# Designing a minibinder against a Katanobacteria ASCH domain protein

The binder covers a target surface made of an aromatic-rich helix and the neighbouring strands and loops, which carry many polar and charged side chains. The target is an ASCH domain-containing protein from Katanobacteria, and the binder is an 80-residue miniprotein. All structures and outcomes here come from comparing computed models, not from measurement.

Target sequence: MQNNKTITFEAHHVELIKNGKKTSTWRFFDDKNLAVGDIVTLVKRPELVPFGTAKIEAIIEKRLDELTEEDKRGHESYVNDEEMYKKFSFYYSKEVRGDTLVKILRFNDINLFE

Starting binder: QRNYSIEIRAIELFGEPAYLVEVRYKGRTYTFIADEDGNIASPSIASLLYKLLSDPSKISEKALDQIVEFADDPLGDPPQ

This is the structural model for those sequences.
Amino acid sequence: MQNNKTITFEAHHVELIKNGKKTSTWRFFDDKNLAVGDIVTLVKRPELVPFGTAKIEAIIEKRLDELTEEDKRGHESYVNDEEMYKKFSFYYSKEVRGDTLVKILRFNDINLFE
Amino acid sequence: QRNYSIEIRAIELFGEPAYLVEVRYKGRTYTFIADEDGNIASPSIASLLYKLLSDPSKISEKALDQIVEFADDPLGDPPQ
Repeated sequence: MQNNKTITFEAHHVELIKNGKKTSTWRFFDDKNLAVGDIVTLVKRPELVPFGTAKIEAIIEKRLDELTEEDKRGHESYVNDEEMYKKFSFYYSKEVRGDTLVKILRFNDINLFE
Repeated sequence: QRNYSIEIRAIELFGEPAYLVEVRYKGRTYTFIADEDGNIASPSIASLLYKLLSDPSKISEKALDQIVEFADDPLGDPPQ
């Protein structure tokens, strides 16, 4: 059952979240109606298995080329902007460039399931 | 009679050769981009598409429905 209060992650990002190394996620073309304060279920792709919950701490929406270092905190980094655009574009199968709007979801209060 | 189609076209992205994979199913079109070597960056989508393309006789509505489910949810951050 699809739930507006879920966010999904690829397997290696799940490990980063469990280790406290990842506290934000970037979404493109995202039409979910999440709000600050929402409690979300963290879900692992591709099995769609819940692995925990978190609280949405902040939602930031800006052009990708206008992100500040503060905007990027808690997110993995890239070698340079061109490599970043390529990785997102191939992953999304849609062009992502500097003028593409990114939705940054920051989350805290992580509660991992057993 | 099949109720789906899969087409692959050569394209160029960021000055590099790539392939556009189009899956038409239940009146909707889903696209995926593979690199020059045929790799798809999303492991979830890659696994499903590989199975479909390597043995078309085993394509099922369940497998196609899984592609739709994964394609309809925001992807998030690309794997390393």

Each variant is made from, and compared with, the current lead, meaning the best design so far. Mutations always refer to the binder.

## Variant 1

The combination p.Asp35Glu + p.Pro43Phe + p.Ser44Pro is predicted to bind worse than the starting design, which remains the lead. In that design, Asp35 in strand 3 grazes target Phe90, while Pro43 and Ser44 in helix 1 rest against target Glu10 and Pro46. The variant cannot be placed reliably on the target. Shifting a proline and adding bulk may disturb the helix, but no single mutation can be blamed.

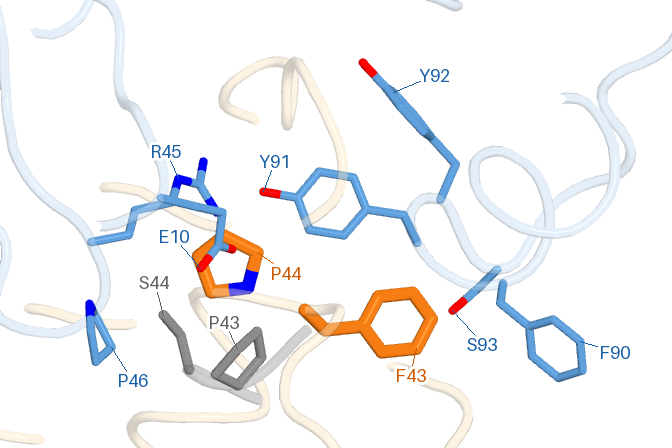
Close-up of p.Ser44Pro and p.Pro43Phe, with old side chains in gray, new ones in orange and target residues, including Glu10, Arg45 and Pro46, in blue. Throughout, dashed lines are the polar contacts of just the one model drawn; only those that persist from model to model count as bonds in the text.

## Variant 2

With p.Phe70Gly + p.Pro79Leu, predicted binding is worse, and the pair is dropped. The lead's Phe70, in helix 2, lies against target Pro46 and Leu48, and Pro79 in its tail meets target Tyr91. The new binding mode is uncertain. Both mutations could add flexibility, and glycine also gives up a large nonpolar surface.

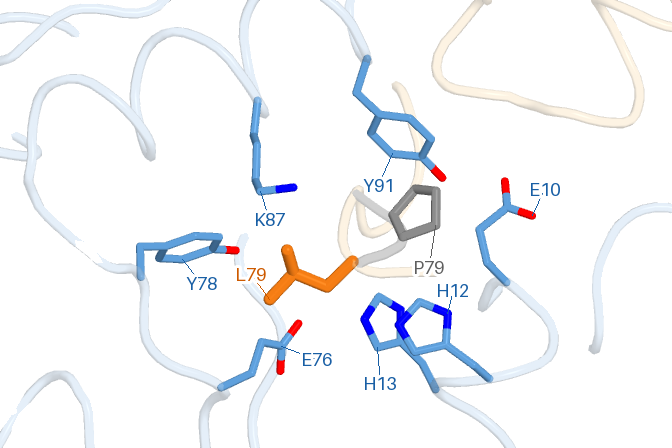
The p.Pro79Leu site near target Tyr78, Lys87 and Tyr91, with the variant overlaid on the earlier design's pose.

## Variant 3

The single mutant p.Leu13Phe is predicted to bind better and becomes the current lead. Leucine at this strand 1 position touches only target Phe90, whereas phenylalanine also reaches Ser89 and Lys94. The larger, flat ring probably covers the end of the target helix more fully. Nearby, binder Glu16 gains packing against target Lys86, and binder Ala18 loses touch with target Phe90.

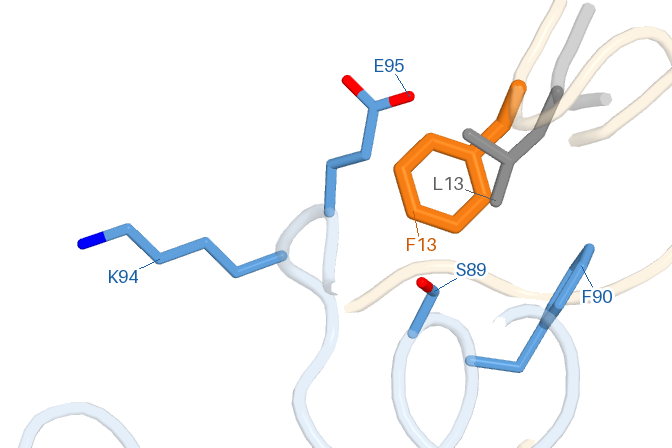
The p.Leu13Phe site beside target Ser89, Phe90, Lys94 and Glu95.

## Variant 4

The pair p.Phe70Leu + p.Asp77Leu is predicted to bind much worse and is discarded. In the lead, Phe70 covers target Pro46 and Leu48. Tail residue Asp77 forms a salt bridge with target Lys22 and hydrogen bonds with Thr25, His75 and the Trp26 backbone. A leucine side chain can make none of these polar bonds, a likely cost, although the variant has no dependable pose and the two effects are not separated.

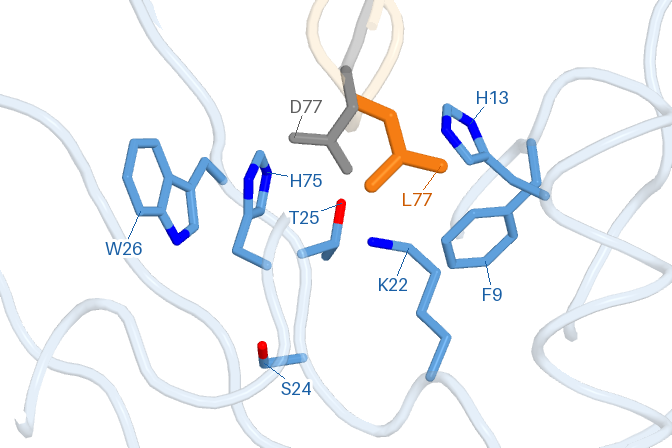
The p.Asp77Leu site among target Lys22, Thr25, Trp26 and His75.

## Variant 5

On its own, p.Phe14Tyr is predicted to bind worse, so phenylalanine stays. From its loop, Phe14 spreads across target Tyr85, Lys86, Ser89, Glu95 and Arg97. Tyrosine keeps only the Lys86 contact, and binder Glu16 stops packing against that lysine. The added hydroxyl seems to be poorly accommodated, displacing the ring from the patch.

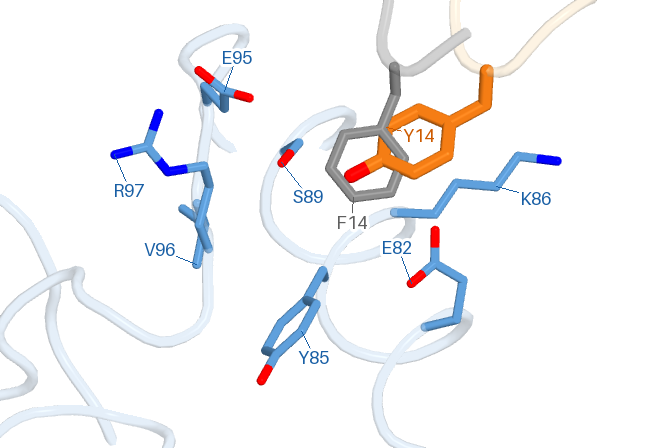
The p.Phe14Tyr site with target Tyr85, Lys86, Ser89, Glu95 and Arg97.

## Variant 6

Predicted binding is far worse for p.Phe13Lys + p.Phe14Asp + p.Ile45Gly, and the lead is unchanged. The two binder phenylalanines cover the target helix around Ser89, while Ile45 in helix 1 has no persistent target contact. No trustworthy pose emerges. Charges are probably costly to bury where the rings sit, and glycine may also weaken the binder's helix.

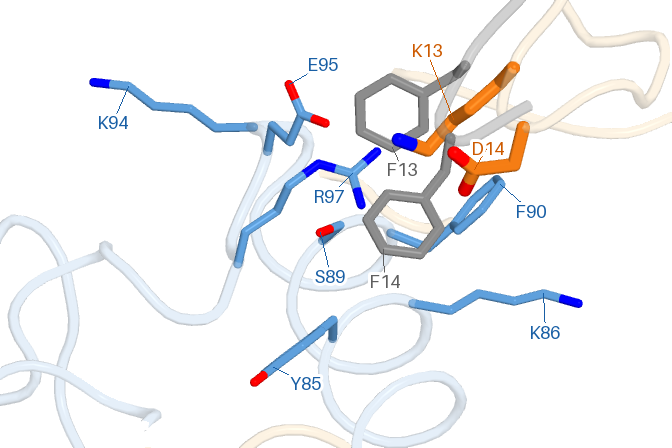
The p.Phe14Asp and p.Phe13Lys sites near target Tyr85, Ser89 and Phe90, with the variant superimposed on the earlier design's pose.

## Variant 7

The double mutant p.Asp35Tyr + p.Glu69Asn is predicted to bind much worse and is set aside. Tyr35 contacts target Phe90 as the aspartate does, but Asn69 in helix 2 loses the glutamate's packing against target Leu48. Binder Phe14 and Glu16 also lose packing against target Arg97 and Lys86, respectively. Yet new backbone hydrogen bonds reach target Arg45, so the contacts do not readily explain the size of the drop.

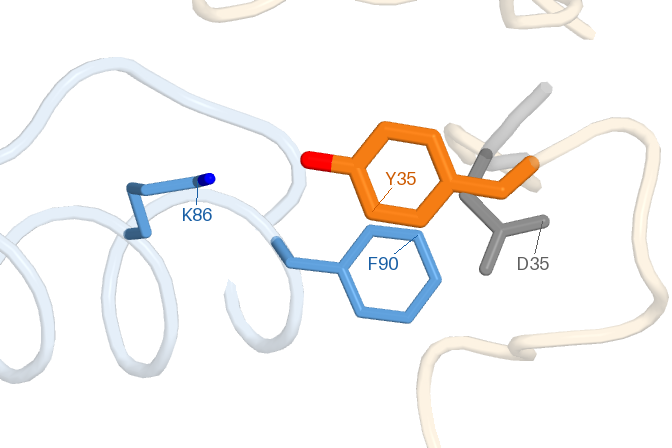
The p.Asp35Tyr site next to target Lys86 and Phe90.

## Variant 8

Combining p.Glu16Gln + p.Gly76Leu makes predicted binding far worse, and neither is kept. In the lead, Glu16 in strand 2 forms a salt bridge with target Lys86, and the backbone of Gly76 hydrogen-bonds to target Tyr92. The variant's placement is unresolved. Glutamine removes the charge, and leucine may not fit where the tail uses glycine, so either could contribute.

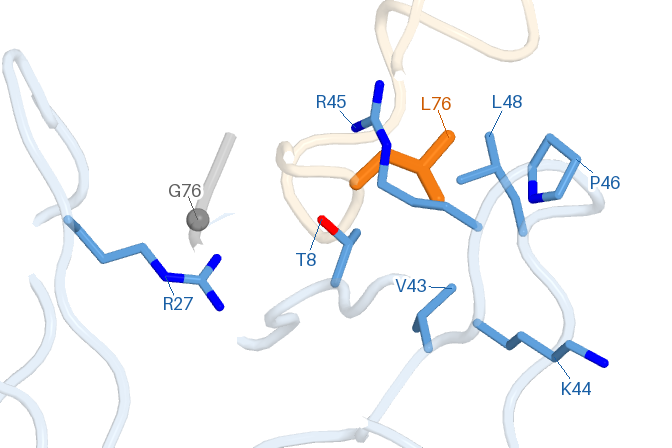
The p.Gly76Leu site near target Thr8, Arg27 and Arg45, with the variant laid over the earlier design's pose.

## Variant 9

The lone mutation p.Ala41Ile gives a design predicted to bind much worse, so alanine remains. This loop residue sets its methyl group against target Phe90 and Tyr91. With isoleucine, the complex cannot be modelled with confidence. A branched side chain plausibly needs more room than these rings leave.

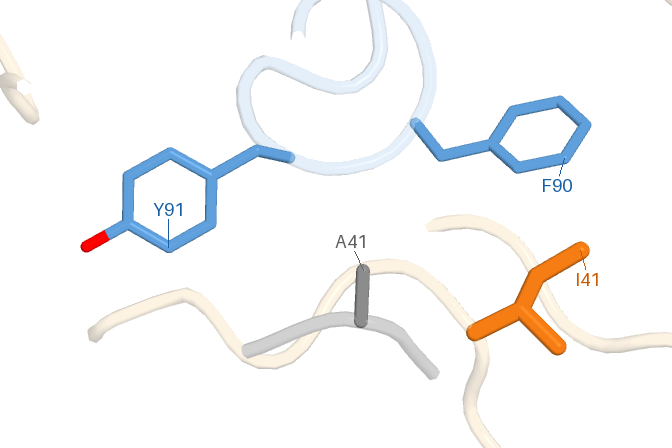
The p.Ala41Ile site facing target Phe90 and Tyr91.

## Variant 10

With p.Ala10Glu + p.Phe14Met, the design is predicted to bind better, and both mutations enter the current lead. Binder position 10, in strand 1, makes no lasting target contact before or after. Met14 keeps most of the ring's partners but exchanges target Lys86 for Phe90, and binder Ser44 gains a hydrogen bond to target Arg45. Flexible, nonpolar methionine may follow this surface more closely, though an indirect contribution from the glutamate cannot be excluded.

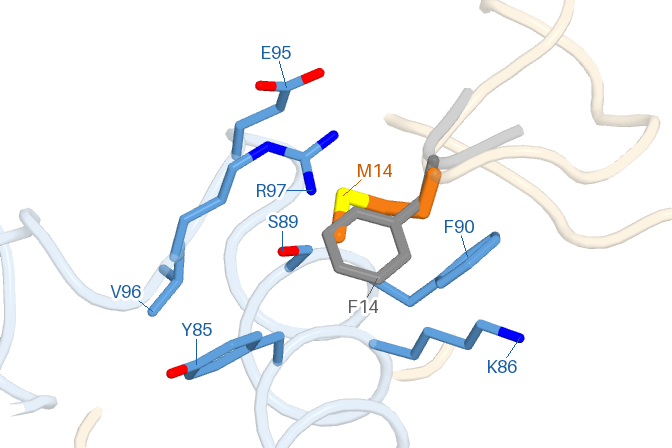
The p.Phe14Met site with target Tyr85, Ser89, Phe90, Glu95 and Arg97.

## Variant 11

The set p.Ser44Asp + p.Phe70Gln + p.Asp77Glu is predicted to bind about as well as the current lead and is not adopted. Asp44 replaces a hydrogen bond to target Arg45 with a salt bridge, but sits near the like charge of target Glu10. Gln70 gives up packing against target Leu48. Glu77 preserves the aspartate's polar network and adds packing against target Trp26 and Phe88. Gains and losses may cancel.

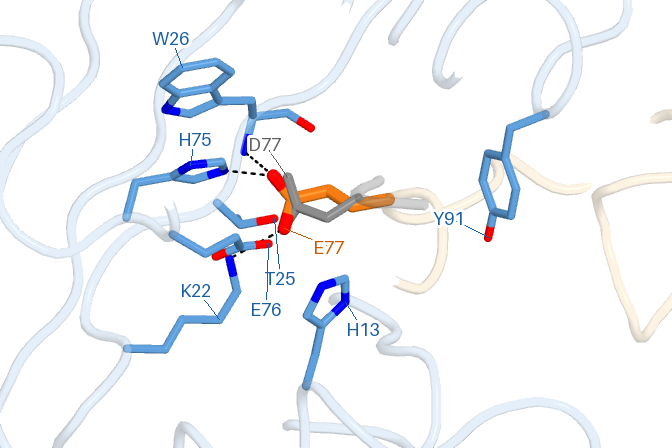
The p.Asp77Glu site among target Lys22, Thr25, Trp26 and His75.

## Variant 12

For p.Phe32Glu + p.Ile33Tyr, predicted binding is far worse, and the lead stands. Local contacts in strand 3 do not explain this: position 32 still skims target Ser93, and Tyr33 retains the packing against target Phe90 and Ser93 and the backbone hydrogen bond to Ser93. Binder Phe13 and Met14 do lose contacts, which suggests that the mutations disturb how the sheet sits on the target.

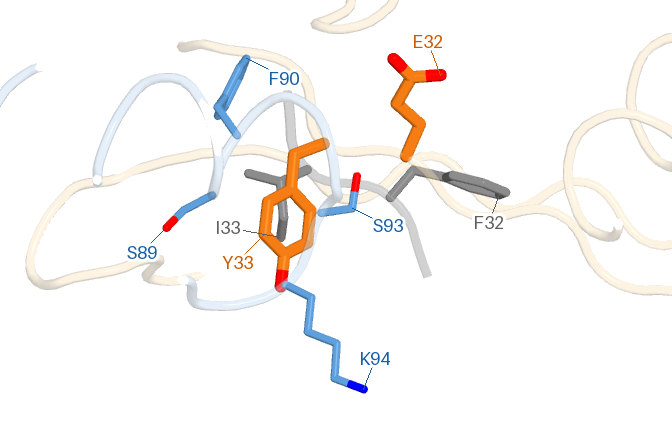
The p.Ile33Tyr and p.Phe32Glu sites beside target Phe90 and Ser93.

## Variant 13

The pair p.Phe13Trp + p.Met14Glu is predicted to bind much worse and is rejected. The lead's Phe13 and Met14 both press against target Ser89, Phe90 and Glu95, whereas the variant finds no reliable arrangement. Tryptophan may be too large, or glutamate may be unfavorable in a packed site near target Glu95.

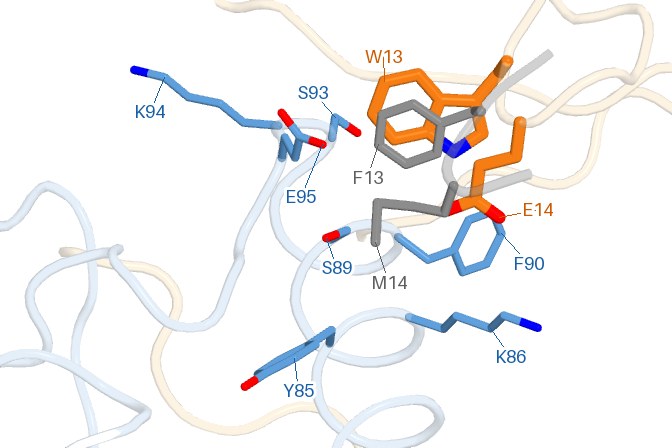
The p.Phe13Trp and p.Met14Glu sites near target Ser89, Phe90 and Glu95.

## Variant 14

The reversion p.Phe13Leu is predicted to bind far worse, so Phe13 is retained. Leucine still meets target Ser89 and Phe90 but no longer reaches Lys94 or Glu95. Neighbouring binder Met14 also loses target Tyr85 and Phe90. This agrees with variant 3 and suggests that the ring both covers more surface and helps position its neighbour.

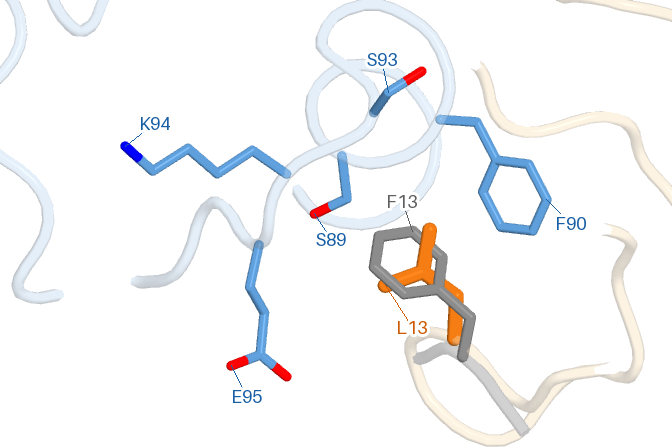
The p.Phe13Leu site with target Ser89, Phe90, Lys94 and Glu95.

## Variant 15

The triple mutant p.Ala34Val + p.Ala41Gly + p.Leu75Asp is predicted to bind better and takes over as the current lead. Position 34 in strand 3 stays at the fringe of target Phe90, and Gly41 only brushes the rings that alanine rests on. Tail position 75 switches partners: leucine lies against target Tyr91 and Tyr92, whereas aspartate hydrogen-bonds to target Thr8 and forms salt bridges with Arg27 and Lys32.

These bonds may outweigh the nearby negative charge of target Asp30 and the lost salt bridge between binder Asp73 and target Arg45. None of the three mutations is tested alone, however.

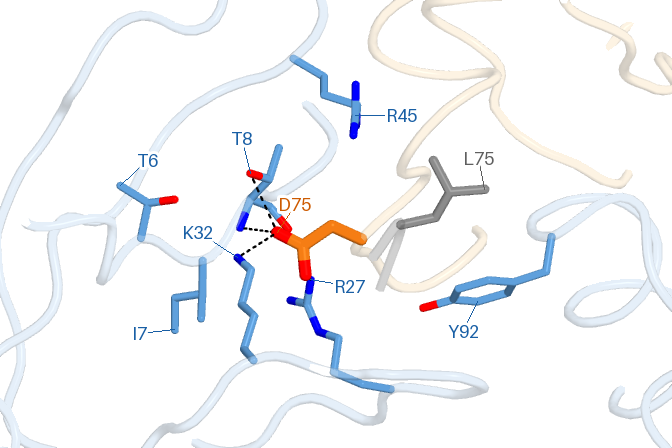
The p.Leu75Asp site among target Thr8, Arg27, Lys32 and Tyr92.

## Variant 16

Predicted binding is essentially unchanged by p.Tyr50Lys + p.Asp73Asn, and neither is carried forward. Position 50 in helix 1 has no stable target contact with either side chain. Loop position 73 keeps its backbone hydrogen bond to target Arg45, which may be why its charge appears dispensable in this lead.

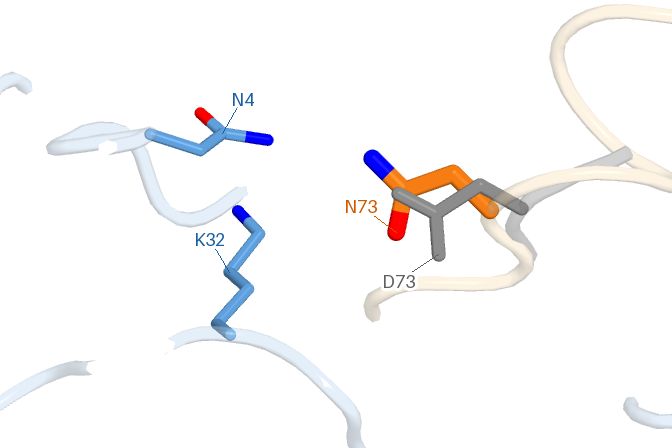
The p.Asp73Asn site with target Asn4 and Lys32.

## Variant 17

A design carrying p.Phe70Leu + p.Pro79Asp is predicted to bind worse and is not kept. Leu70 stays against target Arg45 but trades Tyr91 for Pro46 and Leu48. Asp79 makes only glancing contacts and lacks the proline's backbone hydrogen bond to target Lys87. Binder Met14 and Ala18 also lose some packing on the target helix. A looser tail or the missing aromatic contact could be responsible.

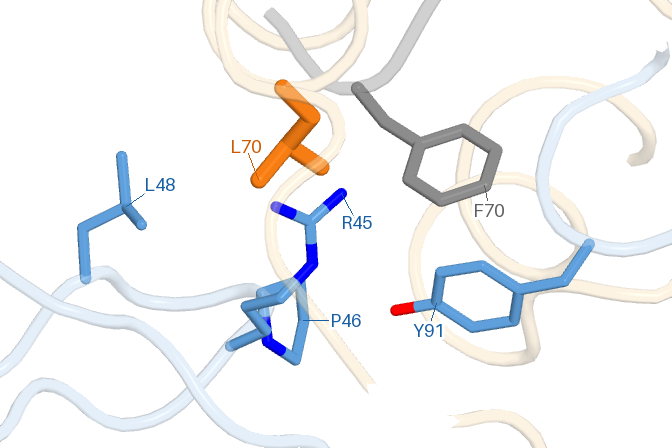
The p.Phe70Leu site near target Arg45, Pro46, Leu48 and Tyr91.

## Variant 18

With p.Pro43Ala + p.Glu69Asp + p.Pro79Lys, predicted binding is worse, and the current lead holds. Ala43 hardly reaches target Glu10, which the proline rests against. The shorter Asp69 keeps the salt bridge to target Arg45 but loses Leu48. In the tail, Lys79 and Gly76 lose backbone hydrogen bonds to target Lys87 and Tyr92, although Asp75 gains others. Reduced packing and the removal of rigid prolines may both contribute.

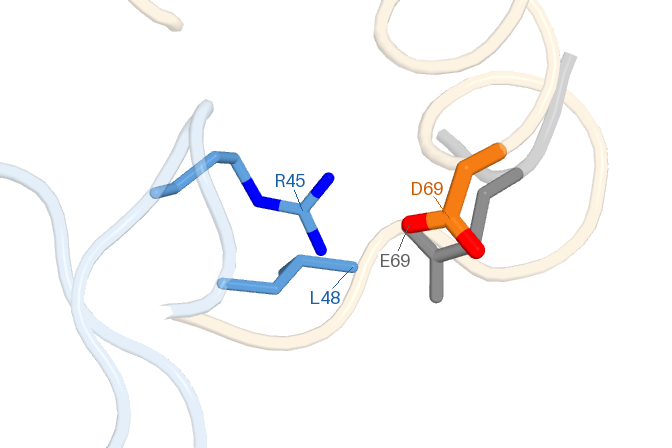
The p.Glu69Asp site beside target Arg45 and Leu48.

## The resulting design

The best design overall is variant 15, predicted to bind far better than the start and modelled with a confident interface. It carries p.Ala10Glu + p.Leu13Phe + p.Phe14Met + p.Ala34Val + p.Ala41Gly + p.Leu75Asp.

Final binder: QRNYSIEIREIEFMGEPAYLVEVRYKGRTYTFIVDEDGNIGSPSIASLLYKLLSDPSKISEKALDQIVEFADDPDGDPPQ

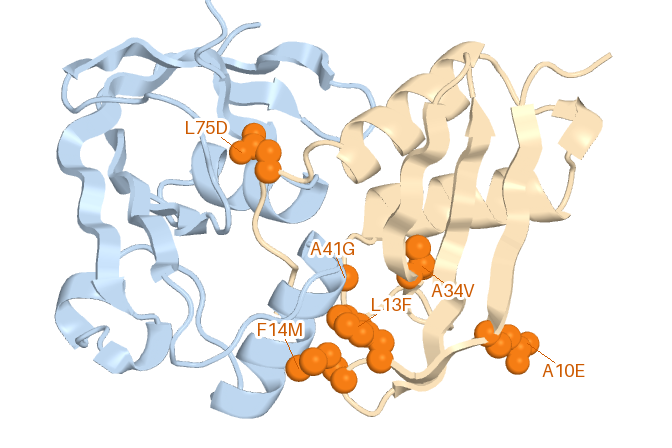
The whole final complex, with the target in pale blue, the binder in pale orange and side chains that differ from the start as orange spheres.

## What this target wants from a binder

The predictions favor close, largely nonpolar coverage of the target helix around Phe90. The best-supported choice is phenylalanine over leucine at binder position 13, tested alone in both directions. Position 14 suits methionine or phenylalanine, and position 41 should stay small, as alanine or glycine. Binder Ile33 and Glu16 complete this face, with a backbone hydrogen bond to target Ser93 and a salt bridge to target Lys86, respectively.

In the tail, the predictions favor acidic side chains: aspartate at 75 facing target Arg27 and Lys32, and aspartate or glutamate at 77 facing target Lys22, Thr25 and His75. Binder Glu69 and Phe70 hold the region around target Arg45, while Gly76 and Pro79 supply backbone hydrogen bonds. These preferences rest on combined mutations and are less certain.

The clearest things to avoid are leucine at 13, tyrosine at 14 and isoleucine at 41. Predicted binding also falls in every combination that puts a charge at 13 or 14, places leucine at 76 or 77, shortens Glu69, or replaces Pro43 or Pro79.